# Fitting an antibody to the Aliivibrio fischeri sulfurtransferase TusD homolog

The surface our antibody Fv covers on this TusD homolog spans two helices and their neighboring loops and strands, mixing charged side chains, hydrophobic patches and exposed backbone.

Here is the target: MSLVYGLVVNGPAYGSQASRKAFQFAEAVLAQGHSIKKVFFYQEGVLNASSLILPANDEVDITKQWQELALRHDIELETCVAAALRRGVIGEEEASQHQLKQHNLAVGFQQAGLGGLATALLKFDRVVQF

And our starting design: VH: QVQLQESGPGLVKPSETLSLTCTVSGFSIIRSRWHWVRQAPGKGLEWLGVISYNQLPYYNTPFTSRLTISVDTSKNQFSLKLSSVTAADTAVYYCARLSSIEGDHWGQGTLVTVSS VL: EIVLTQSPDFQSVTPKEKVTITCRASQSVGKNLHWYQQKPDQSPKLLIKHASTLESGIPSRFSGSGSGTDFTLTINSLEAEDAATYYCQQRYYLPFTFGQGTKLEIK

The predicted pose of the binder on its target:
């Protein structure tokens, strides 16, 4: 009865309910004893992985919530590398390749390509997009 | 065929730093989260903390001021340092992978005695 | 911090009997409650994950039930090799926590 989920998050950290809904869904399936192998951040969703987000005092820090969830449940957090670079979310390796002095991919997130994602998603029992 | 093995000194003097390393074989350290758990003689299990390869550690509350967990991806190892030890820190120390999908893997444990 | 309270702390049991160990969480952990067996001088061994899922290679005489705050480990027809200390563990909140343990002895 335990299922393995993959989640795809297309909406940004703020200004959309997509990430919040995805996180609430993740908590619910984990509480029921299911597992989540991967949360993939695509399109505007890559903005969830910026270390430079400064939420307002009355907002949750959704990036930190994803980081903590992944740590306690052994979940892979991945950003589409092309979507992320195009939106200014840059990992250390990519910054070096482009001779940039700075990088802002939050700890616990890793860059990945869409090809690898497509193959991985075929292995999950359920895939849910937000 | 994932194997974890603790290594480090078995005797540490009070007030010094306890230092242990867990070597991971048969699995890439970047693909999971890694835990330290200890057990004082005759006592129960005590969870110490968890780390991801990209350095996102979480420490159990009593240890936040004394505990450091780190990862060396080039050696496929993760480590524990516990500063300012006392006799209360005498325990068997286990490294572990606690994965709901891929299952548990534990080291055999290593006894560390804190004694002058 | 989630406190897990096991009952009983100790039980002496005749072979072939049914054994029940309980674990109560201080707040709901859903089904994120796991059971371990530990024999002297050995690493803990996972028996049951997610309250009721038997880990591969564990005998079918072990079973688990519960959700939320109240959980039970059952050994149907105890065998001599089951003499050990049993721990519950929750993994829904950080820090992860263990119950205080239940020691089972034969006789």
């Amino acid at each position: 009865m335990s299922l393995v989920y993959g989640l795809v998050v297309n909406g940004p950290a703020y200004g959309s309910q997509a990430s919040r809904k995805a996180f609430q869904f993740a908590e619910a399936v984990l509480a029921q004893g299911h597992s989540i192998k991967k949360v993939f951040f695509y399109q505007e969703g890559v903005l969830n992985a910026s270390s430079l987000i400064l939420p307002a005092n009355d907002e949750v820090d959704i990036t930190k919530q994803w980081q903590e969830l992944a740590l306690r449940h052994d979940i892979e957090l991945e950003t589409c590398v092309a979507a992320a670079l195009r939106r200014g979310v840059i990992g250390e390796e990519e910054a070096s390749q482009h001779q940039l002095k700075q990088h802002n991919l939050a700890v616990g997130f890793q860059q990945a390509g869409l090809g690898g994602l497509a193959t991985a998603l075929l292995k999950f029992d359920r895939v849910v997009q937000f | 065929q994932v194997q974890l093995q603790e290594s480090g000194p078995g005797l540490v003097k009070p007030s010094e730093t306890l230092s242990l390393t867990c070597t991971v074989s048969g699995f890439s350290i970047i693909r999971s989260r890694w835990h330290w758990v200890r057990q004082a003689p005759g006592k129960g299990l005590e969870w110490l903390g968890v780390i991801s390869y990209n350095q996102l550690p979480y420490y159990n509350t009593p240890f936040t001021s004394r505990l450091t967990i780190s990862v060396d991806t080039s050696k496929n190892q993760f480590s524990l340092k516990l500063s300012s030890v006392t006799a209360a820190d005498t325990a068997v120390y286990y490294c572990a992978r606690l994965s709901s999908i891929e299952g548990d893997h534990w080291g055999q444990g290593t006894l560390v005695t804190v004694s002058s | 911090e989630i406190v897990l309270t096991q009952s009983p702390d100790f039980q002496s049991v005749t072979p072939k009997e049914k054994v029940t160990i309980t674990c109560r969480a201080s707040q709901s952990v859903g089904k994120n409650l796991h059971w371990y067996q530990q024999k002297p001088d050995q690493s803990p061994k996972l028996l049951i994950k997610h309250a009721s899922t038997l880990e591969s290679g564990i005998p079918s005489r072990f079973s688990g039930s519960g959700s939320g705050t109240d959980f039970t480990l059952t050994i149907n027809s105890l065998e001599a090799e089951d003499a050990a200390t049993y721990y519950c563990q929750q993994r829904y909140y950080l820090p992860f926590t263990f119950g205080q343990g239940t020691k089972l002895e034969i006789k």

Every structure and outcome here is a computational prediction, not a laboratory measurement. Numbering is sequential along each chain. Binder residues carry VH or VL; all others belong to the target. We compare each variant with the incumbent, the best design so far.

## Variant 1

Predicted affinity after VL G30A/Y92H is about unchanged. The new methyl group rests on Ala31, but histidine gives up tyrosine's packing on Leu30 and Ala31 and its hydrogen bond to the Glu27 backbone. We keep the starting design.

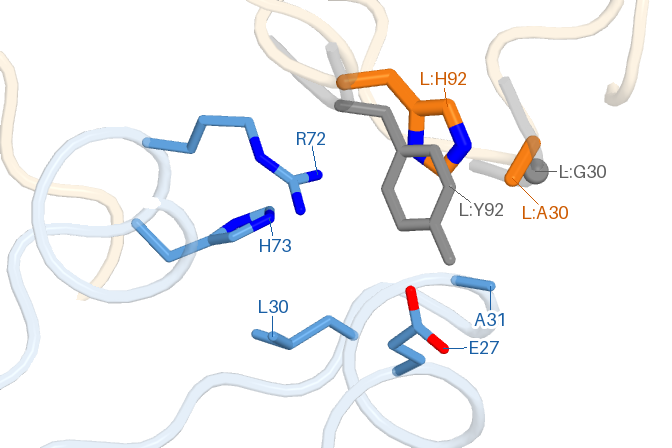
VL G30A/Y92H near Glu27, Leu30, Ala31 and Arg72, with old side chains gray, new ones orange and target residues blue. Dashes in these pictures mark polar contacts in a single prediction; the description keeps to bonds found in a majority of the models.

## Variant 2

With VH R33T/N54Q, the complex is predicted to form more readily. Threonine trades arginine's salt bridge with Asp74 for a hydrogen bond, while the longer glutamine reaches the backbone of Gly108 and Phe109. Either could be responsible, and we carry both forward.

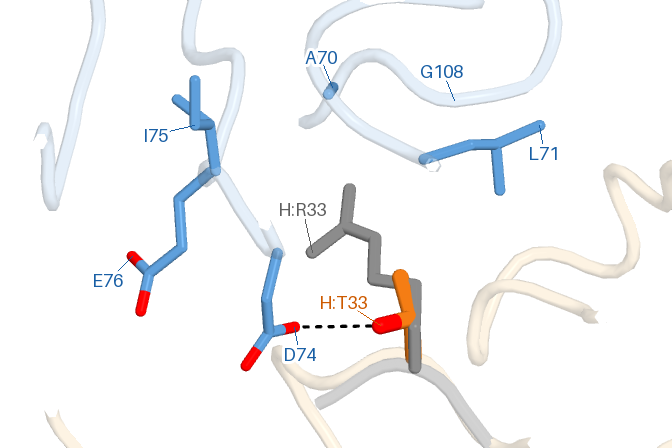
VH R33T beside Leu71, Asp74 and Ile75.

## Variant 3

The interface with VH R31G and VL G30A/K31L likely beats the incumbent's. Glycine sheds packing on Glu76, alanine settles against Ala31, and leucine preserves lysine's backbone bond to Ala31 and contact with Gln32. A more hydrophobic fit on this helix may help. All three stay.

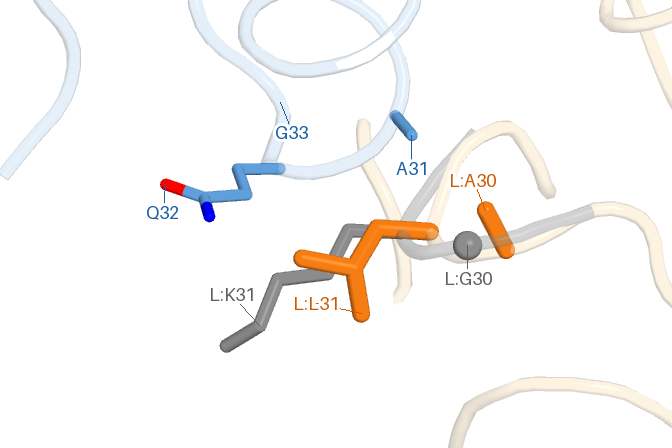
VL G30A/K31L beside Ala31 and Gln32.

## Variant 4

Modelled affinity after VH V50I and VL L31Y/F96Y is reduced. Isoleucine still meets Leu71, and VL Tyr96 adds a bond to the Arg72 backbone. But VL Tyr31 loses the backbone pairing with Ala31, and VH Ser99 releases Asp74, perhaps outweighing that gain.

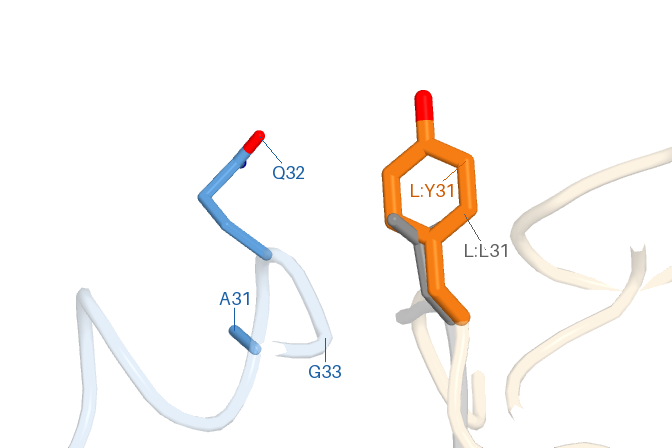
VL L31Y beside Ala31 and Gln32.

## Variant 5

With VH S32R/Q54W/I101W, we expect the complex to form less readily. Arginine only grazes Asp74. Both tryptophans find hydrogen bonds, but VH Trp54 loses the bond to Gly108, and VH Trp101 leaves Val4 and Ser35, a patch that may suit compact isoleucine better.

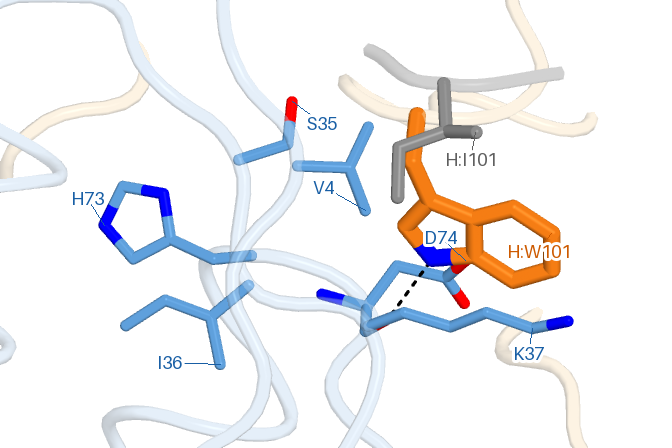
VH I101W with Val4, Ser35, Lys37 and Asp74.

## Variant 6

The interface with VH Y53Q and VL N32V/H50T likely ranks below the incumbent's. The new glutamine stays peripheral, and threonine still touches Gly33. Valine's side chain cannot replace asparagine's hydrogen bond to the Leu30 backbone, and VH Gln54 loses its bond to Gly108.

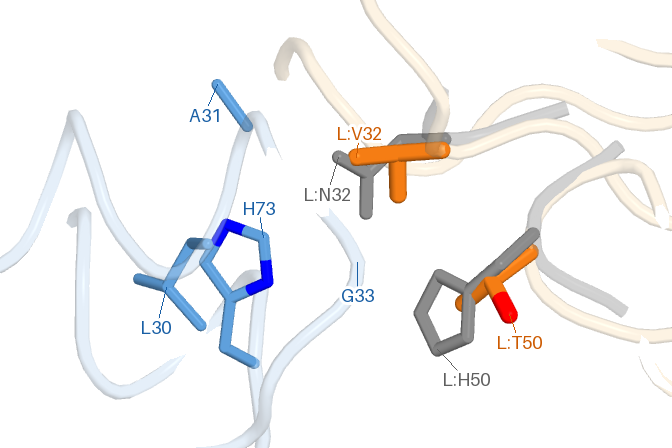
VL N32V/H50T near Leu30 and Gly33.

## Variant 7

After VH G31Y/S32H/L56H, predicted affinity falls. Tyrosine gains packing on Glu76 and Gln110, and VH His32 bonds to Asp74 as VH Ser99 lets go. VH His56 loses contact with Gly108 and may be too polar beside Leu71 and Val107.

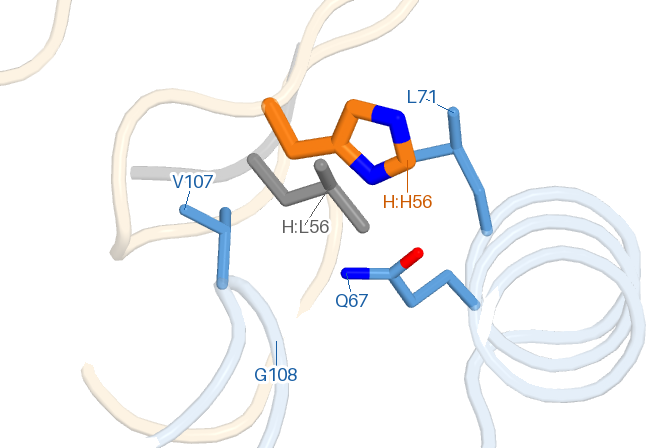
VH L56H among Gln67, Leu71, Val107 and Gly108.

## Variant 8

With VH T33R and VL N32S, the complex is predicted to form about as readily. Arginine makes salt bridges with Asp74 and Glu76, while serine drops the Leu30 bond. The effects may cancel, or both may be small. The incumbent stays.

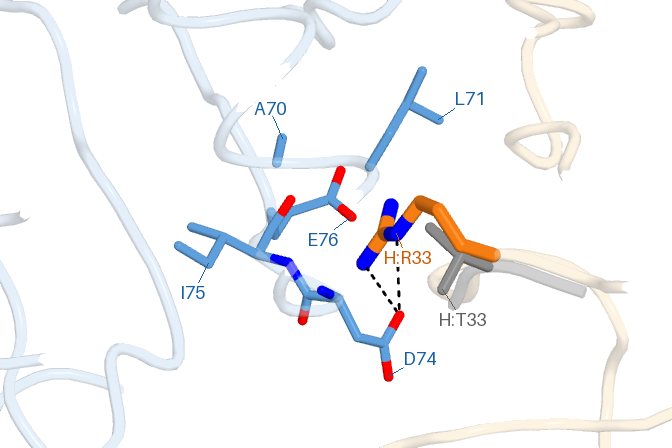
VH T33R beside Asp74 and Glu76.

## Variant 9

The interface with VH Q54I and VL L94D is likely far worse. Glutamine had bonded to Gly108, and leucine had lain against Glu68 and Arg72. Aspartate might be repelled by Glu68, but this variant cannot be placed reliably, so no new contacts explain the result.

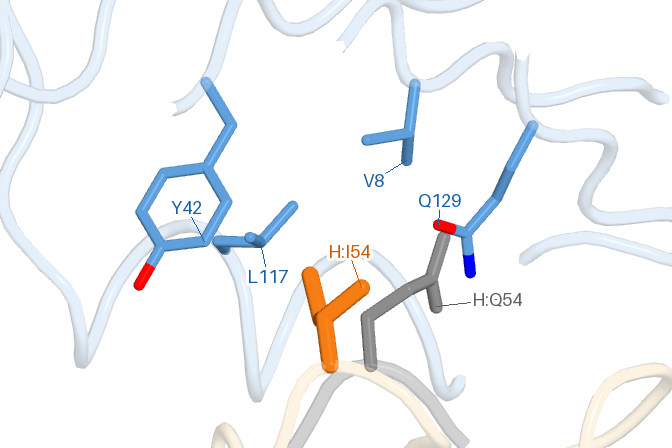
VH Q54I, with the old binder laid onto the new pose, near Val8, Tyr42, Leu117 and Gln129.

## Variant 10

Computed affinity after VH T33N/E102R and VL L31S is reduced. Asparagine bonds to the Ala70 and Leu71 backbone, and arginine bridges to Asp74 and Glu76. Yet serine gives up packing on Gln32, and VH Val50 leaves Leu71. Exposed polar bonds compete with water and may not repay lost packing.

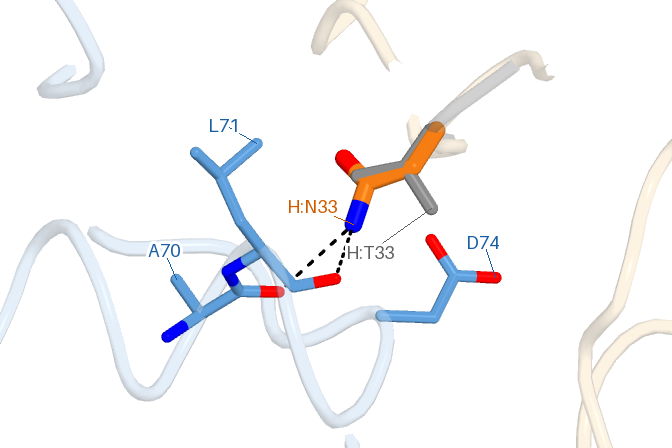
VH T33N beside Ala70, Leu71 and Asp74.

## Variant 11

With VH T33F/P57A and VL Y92R, we expect the complex to form about as readily. Phenylalanine exchanges threonine's side-chain bond to Asp74 for broader packing, keeping the backbone bond. Alanine remains marginal, and arginine leaves Ala31 but holds Arg72 through its backbone. We keep the incumbent.

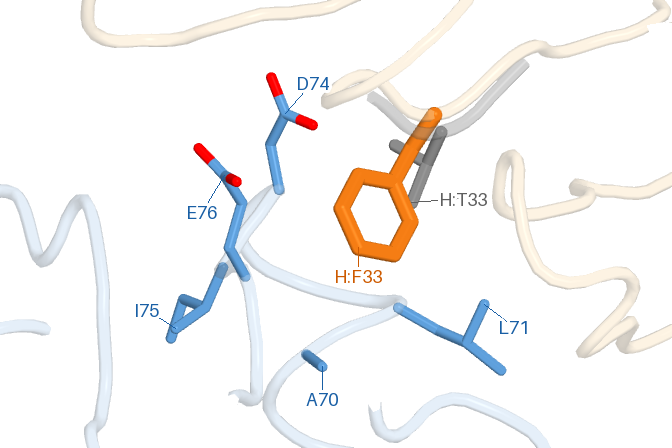
VH T33F against Ala70, Leu71, Asp74 and Ile75.

## Variant 12

The interface with VH Q54N/Q55G/S100R likely matches the incumbent's. Asparagine retains the Gly108 bond, and glycine, like its predecessor, only brushes Val107. Arginine swaps serine's bond to Ser35 for bonds to Leu30, His34 and His73. Nothing is carried forward.

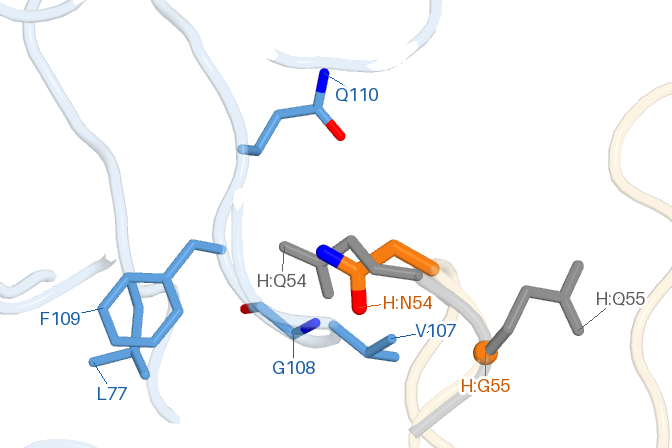
VH Q54N/Q55G near Val107, Gly108 and Gln110.

## Variant 13

After VH Q54L/S100L and VL N32M, predicted affinity slips slightly. These nonpolar side chains forfeit hydrogen bonds to Gly108, Ser35 and Leu30, respectively, and VL Leu31 loses its backbone pairing with Ala31. New packing of VH Leu54 on Phe109 may soften the cost.

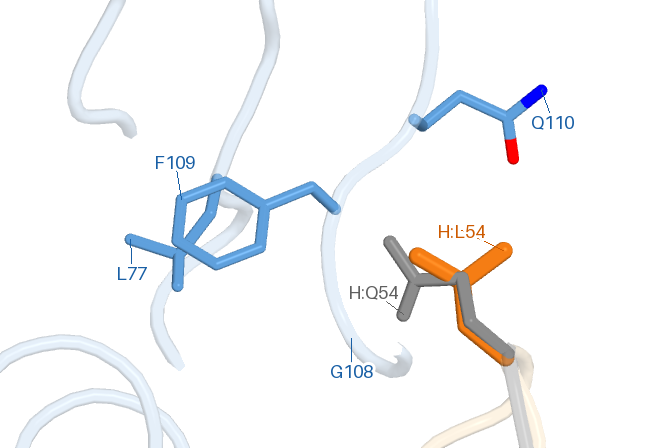
VH Q54L beside Gly108, Phe109 and Gln110.

## Variant 14

With VH S32N/Q54M and VL N32D, the complex is predicted to form less readily. The new asparagine hardly reaches Asp74, and methionine packs on Gly108 without bonding. Aspartate cannot donate a hydrogen bond to Leu30, and the neighboring Ala31 pairing disappears too, suggesting an unsettled VL loop.

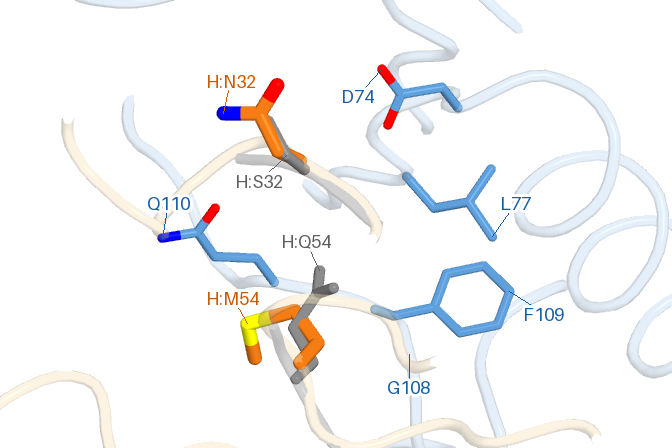
VH S32N/Q54M with Asp74, Gly108 and Phe109.

## Variant 15

The interface with VH G31H/Y53H/S99N likely trails the incumbent's. The histidines turn glancing contacts into bonds with Glu76 and Gln110, and asparagine keeps serine's bond to Asp74. VH Thr33 loses its side-chain bond there while VH Ser32 gains one, so the contacts offer no clear explanation.

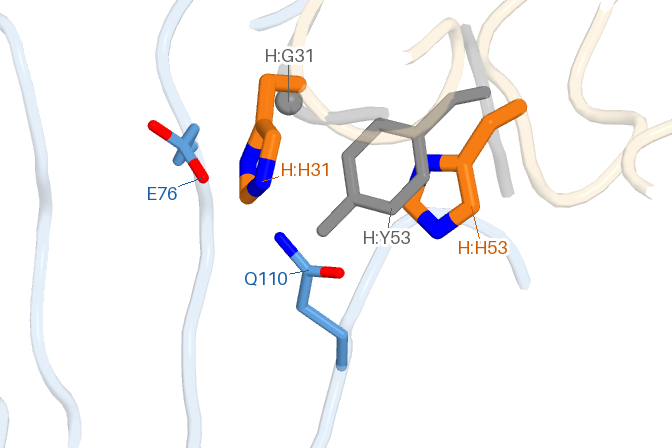
VH G31H/Y53H beside Glu76 and Gln110.

## Variant 16

Modelled affinity after VH T33F/Q54T/Y58V drops sharply. Threonine keeps the Gly108 bond, and valine gains packing on Leu71. Phenylalanine was tolerated in variant 11, but here its backbone bond to Asp74 is gone, so the combination may seat the loops poorly.

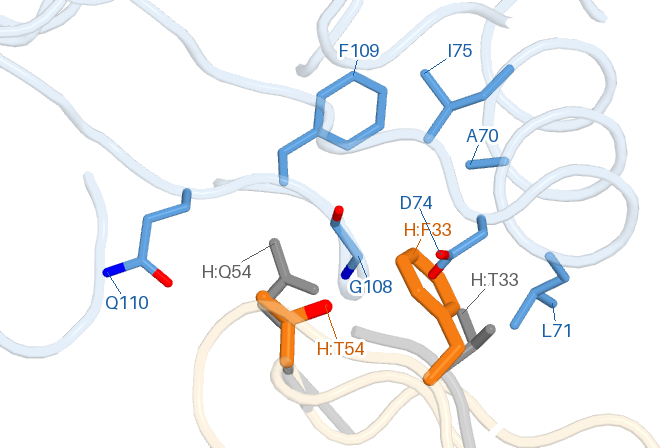
VH T33F/Q54T with Leu71, Asp74 and Gly108.

## Variant 17

With VH Q54N/Q55G and VL Y92R, we expect the complex to form slightly more readily. Asparagine bonds to the backbone of Phe109 as well as Gly108, glycine stays peripheral, and arginine leaves Ala31 but keeps the Arg72 bond. Elsewhere, VH Tyr53 meets Gln110 and VL His50 bonds to Gly33. Each substitution appeared earlier in a tie, so none earns sole credit. This becomes the incumbent.

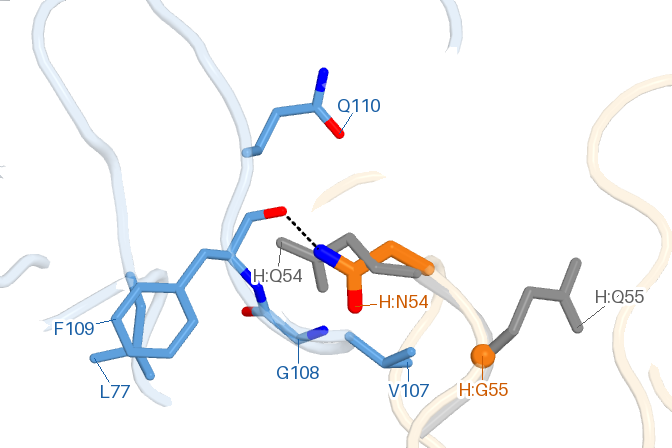
VH Q54N/Q55G near Val107, Gly108 and Phe109.

## Variant 18

The interface with VH S32K/N54L likely equals the incumbent's. Lysine, like serine, only skims Asp74. Leucine replaces the bonds to Gly108 and Phe109 with packing that extends to Gln110, apparently a fair exchange. The incumbent stands.

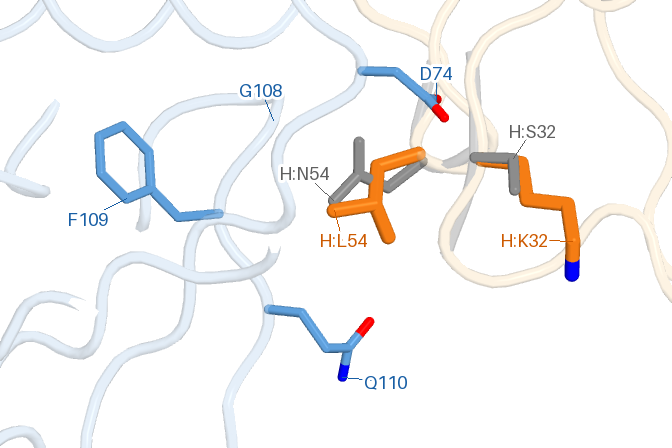
VH S32K/N54L with Asp74, Gly108, Phe109 and Gln110.

## What this target wants

Our best design is variant 17, predicted to be far better than the start. It carries VH R31G/R33T/Q55G and VL G30A/K31L/Y92R.

Here is its sequence: VH: QVQLQESGPGLVKPSETLSLTCTVSGFSIIGSTWHWVRQAPGKGLEWLGVISYNGLPYYNTPFTSRLTISVDTSKNQFSLKLSSVTAADTAVYYCARLSSIEGDHWGQGTLVTVSS VL: EIVLTQSPDFQSVTPKEKVTITCRASQSVALNLHWYQQKPDQSPKLLIKHASTLESGIPSRFSGSGSGTDFTLTINSLEAEDAATYYCQQRRYLPFTFGQGTKLEIK

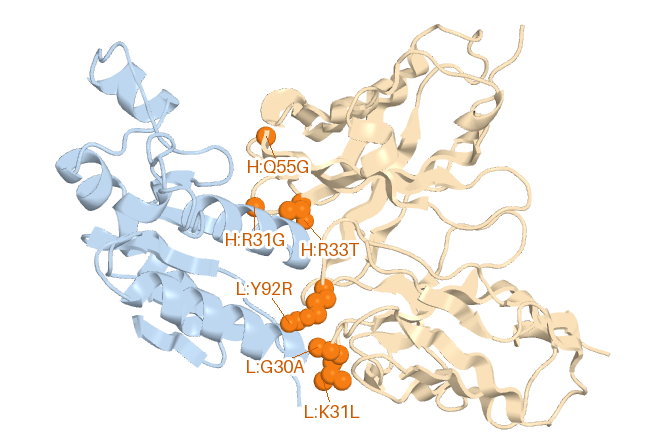
The whole final complex, with the target pale blue, the binder pale orange and side chains that differ from the start as orange spheres.

The predictions favor small polar residues, VH Thr33 and VH Ser99, around Asp74, alongside a salt bridge from VH Arg97. They favor hydrophobic packing nearby: VH Val50 and VH Leu56 on Leu71, VH Ile101 on Val4, and VL Leu94 and VL Phe96 along Arg72. At the Gly108 loop, VH position 54 accepts an amide or, in one combination, leucine.

On the other helix, they favor VL Ala30 and VL Leu31 for packing, with VL Asn32 bonding to Leu30. Every variant that loses the backbone-to-backbone bond with Ala31 ranks lower.

Because substitutions come in groups, the warnings are tentative. The predictions disfavor combinations that put aspartate at VL position 94, crowd in tryptophans, break the backbone bond from VH position 33 to Asp74, or buy extra polar contacts at the expense of packing.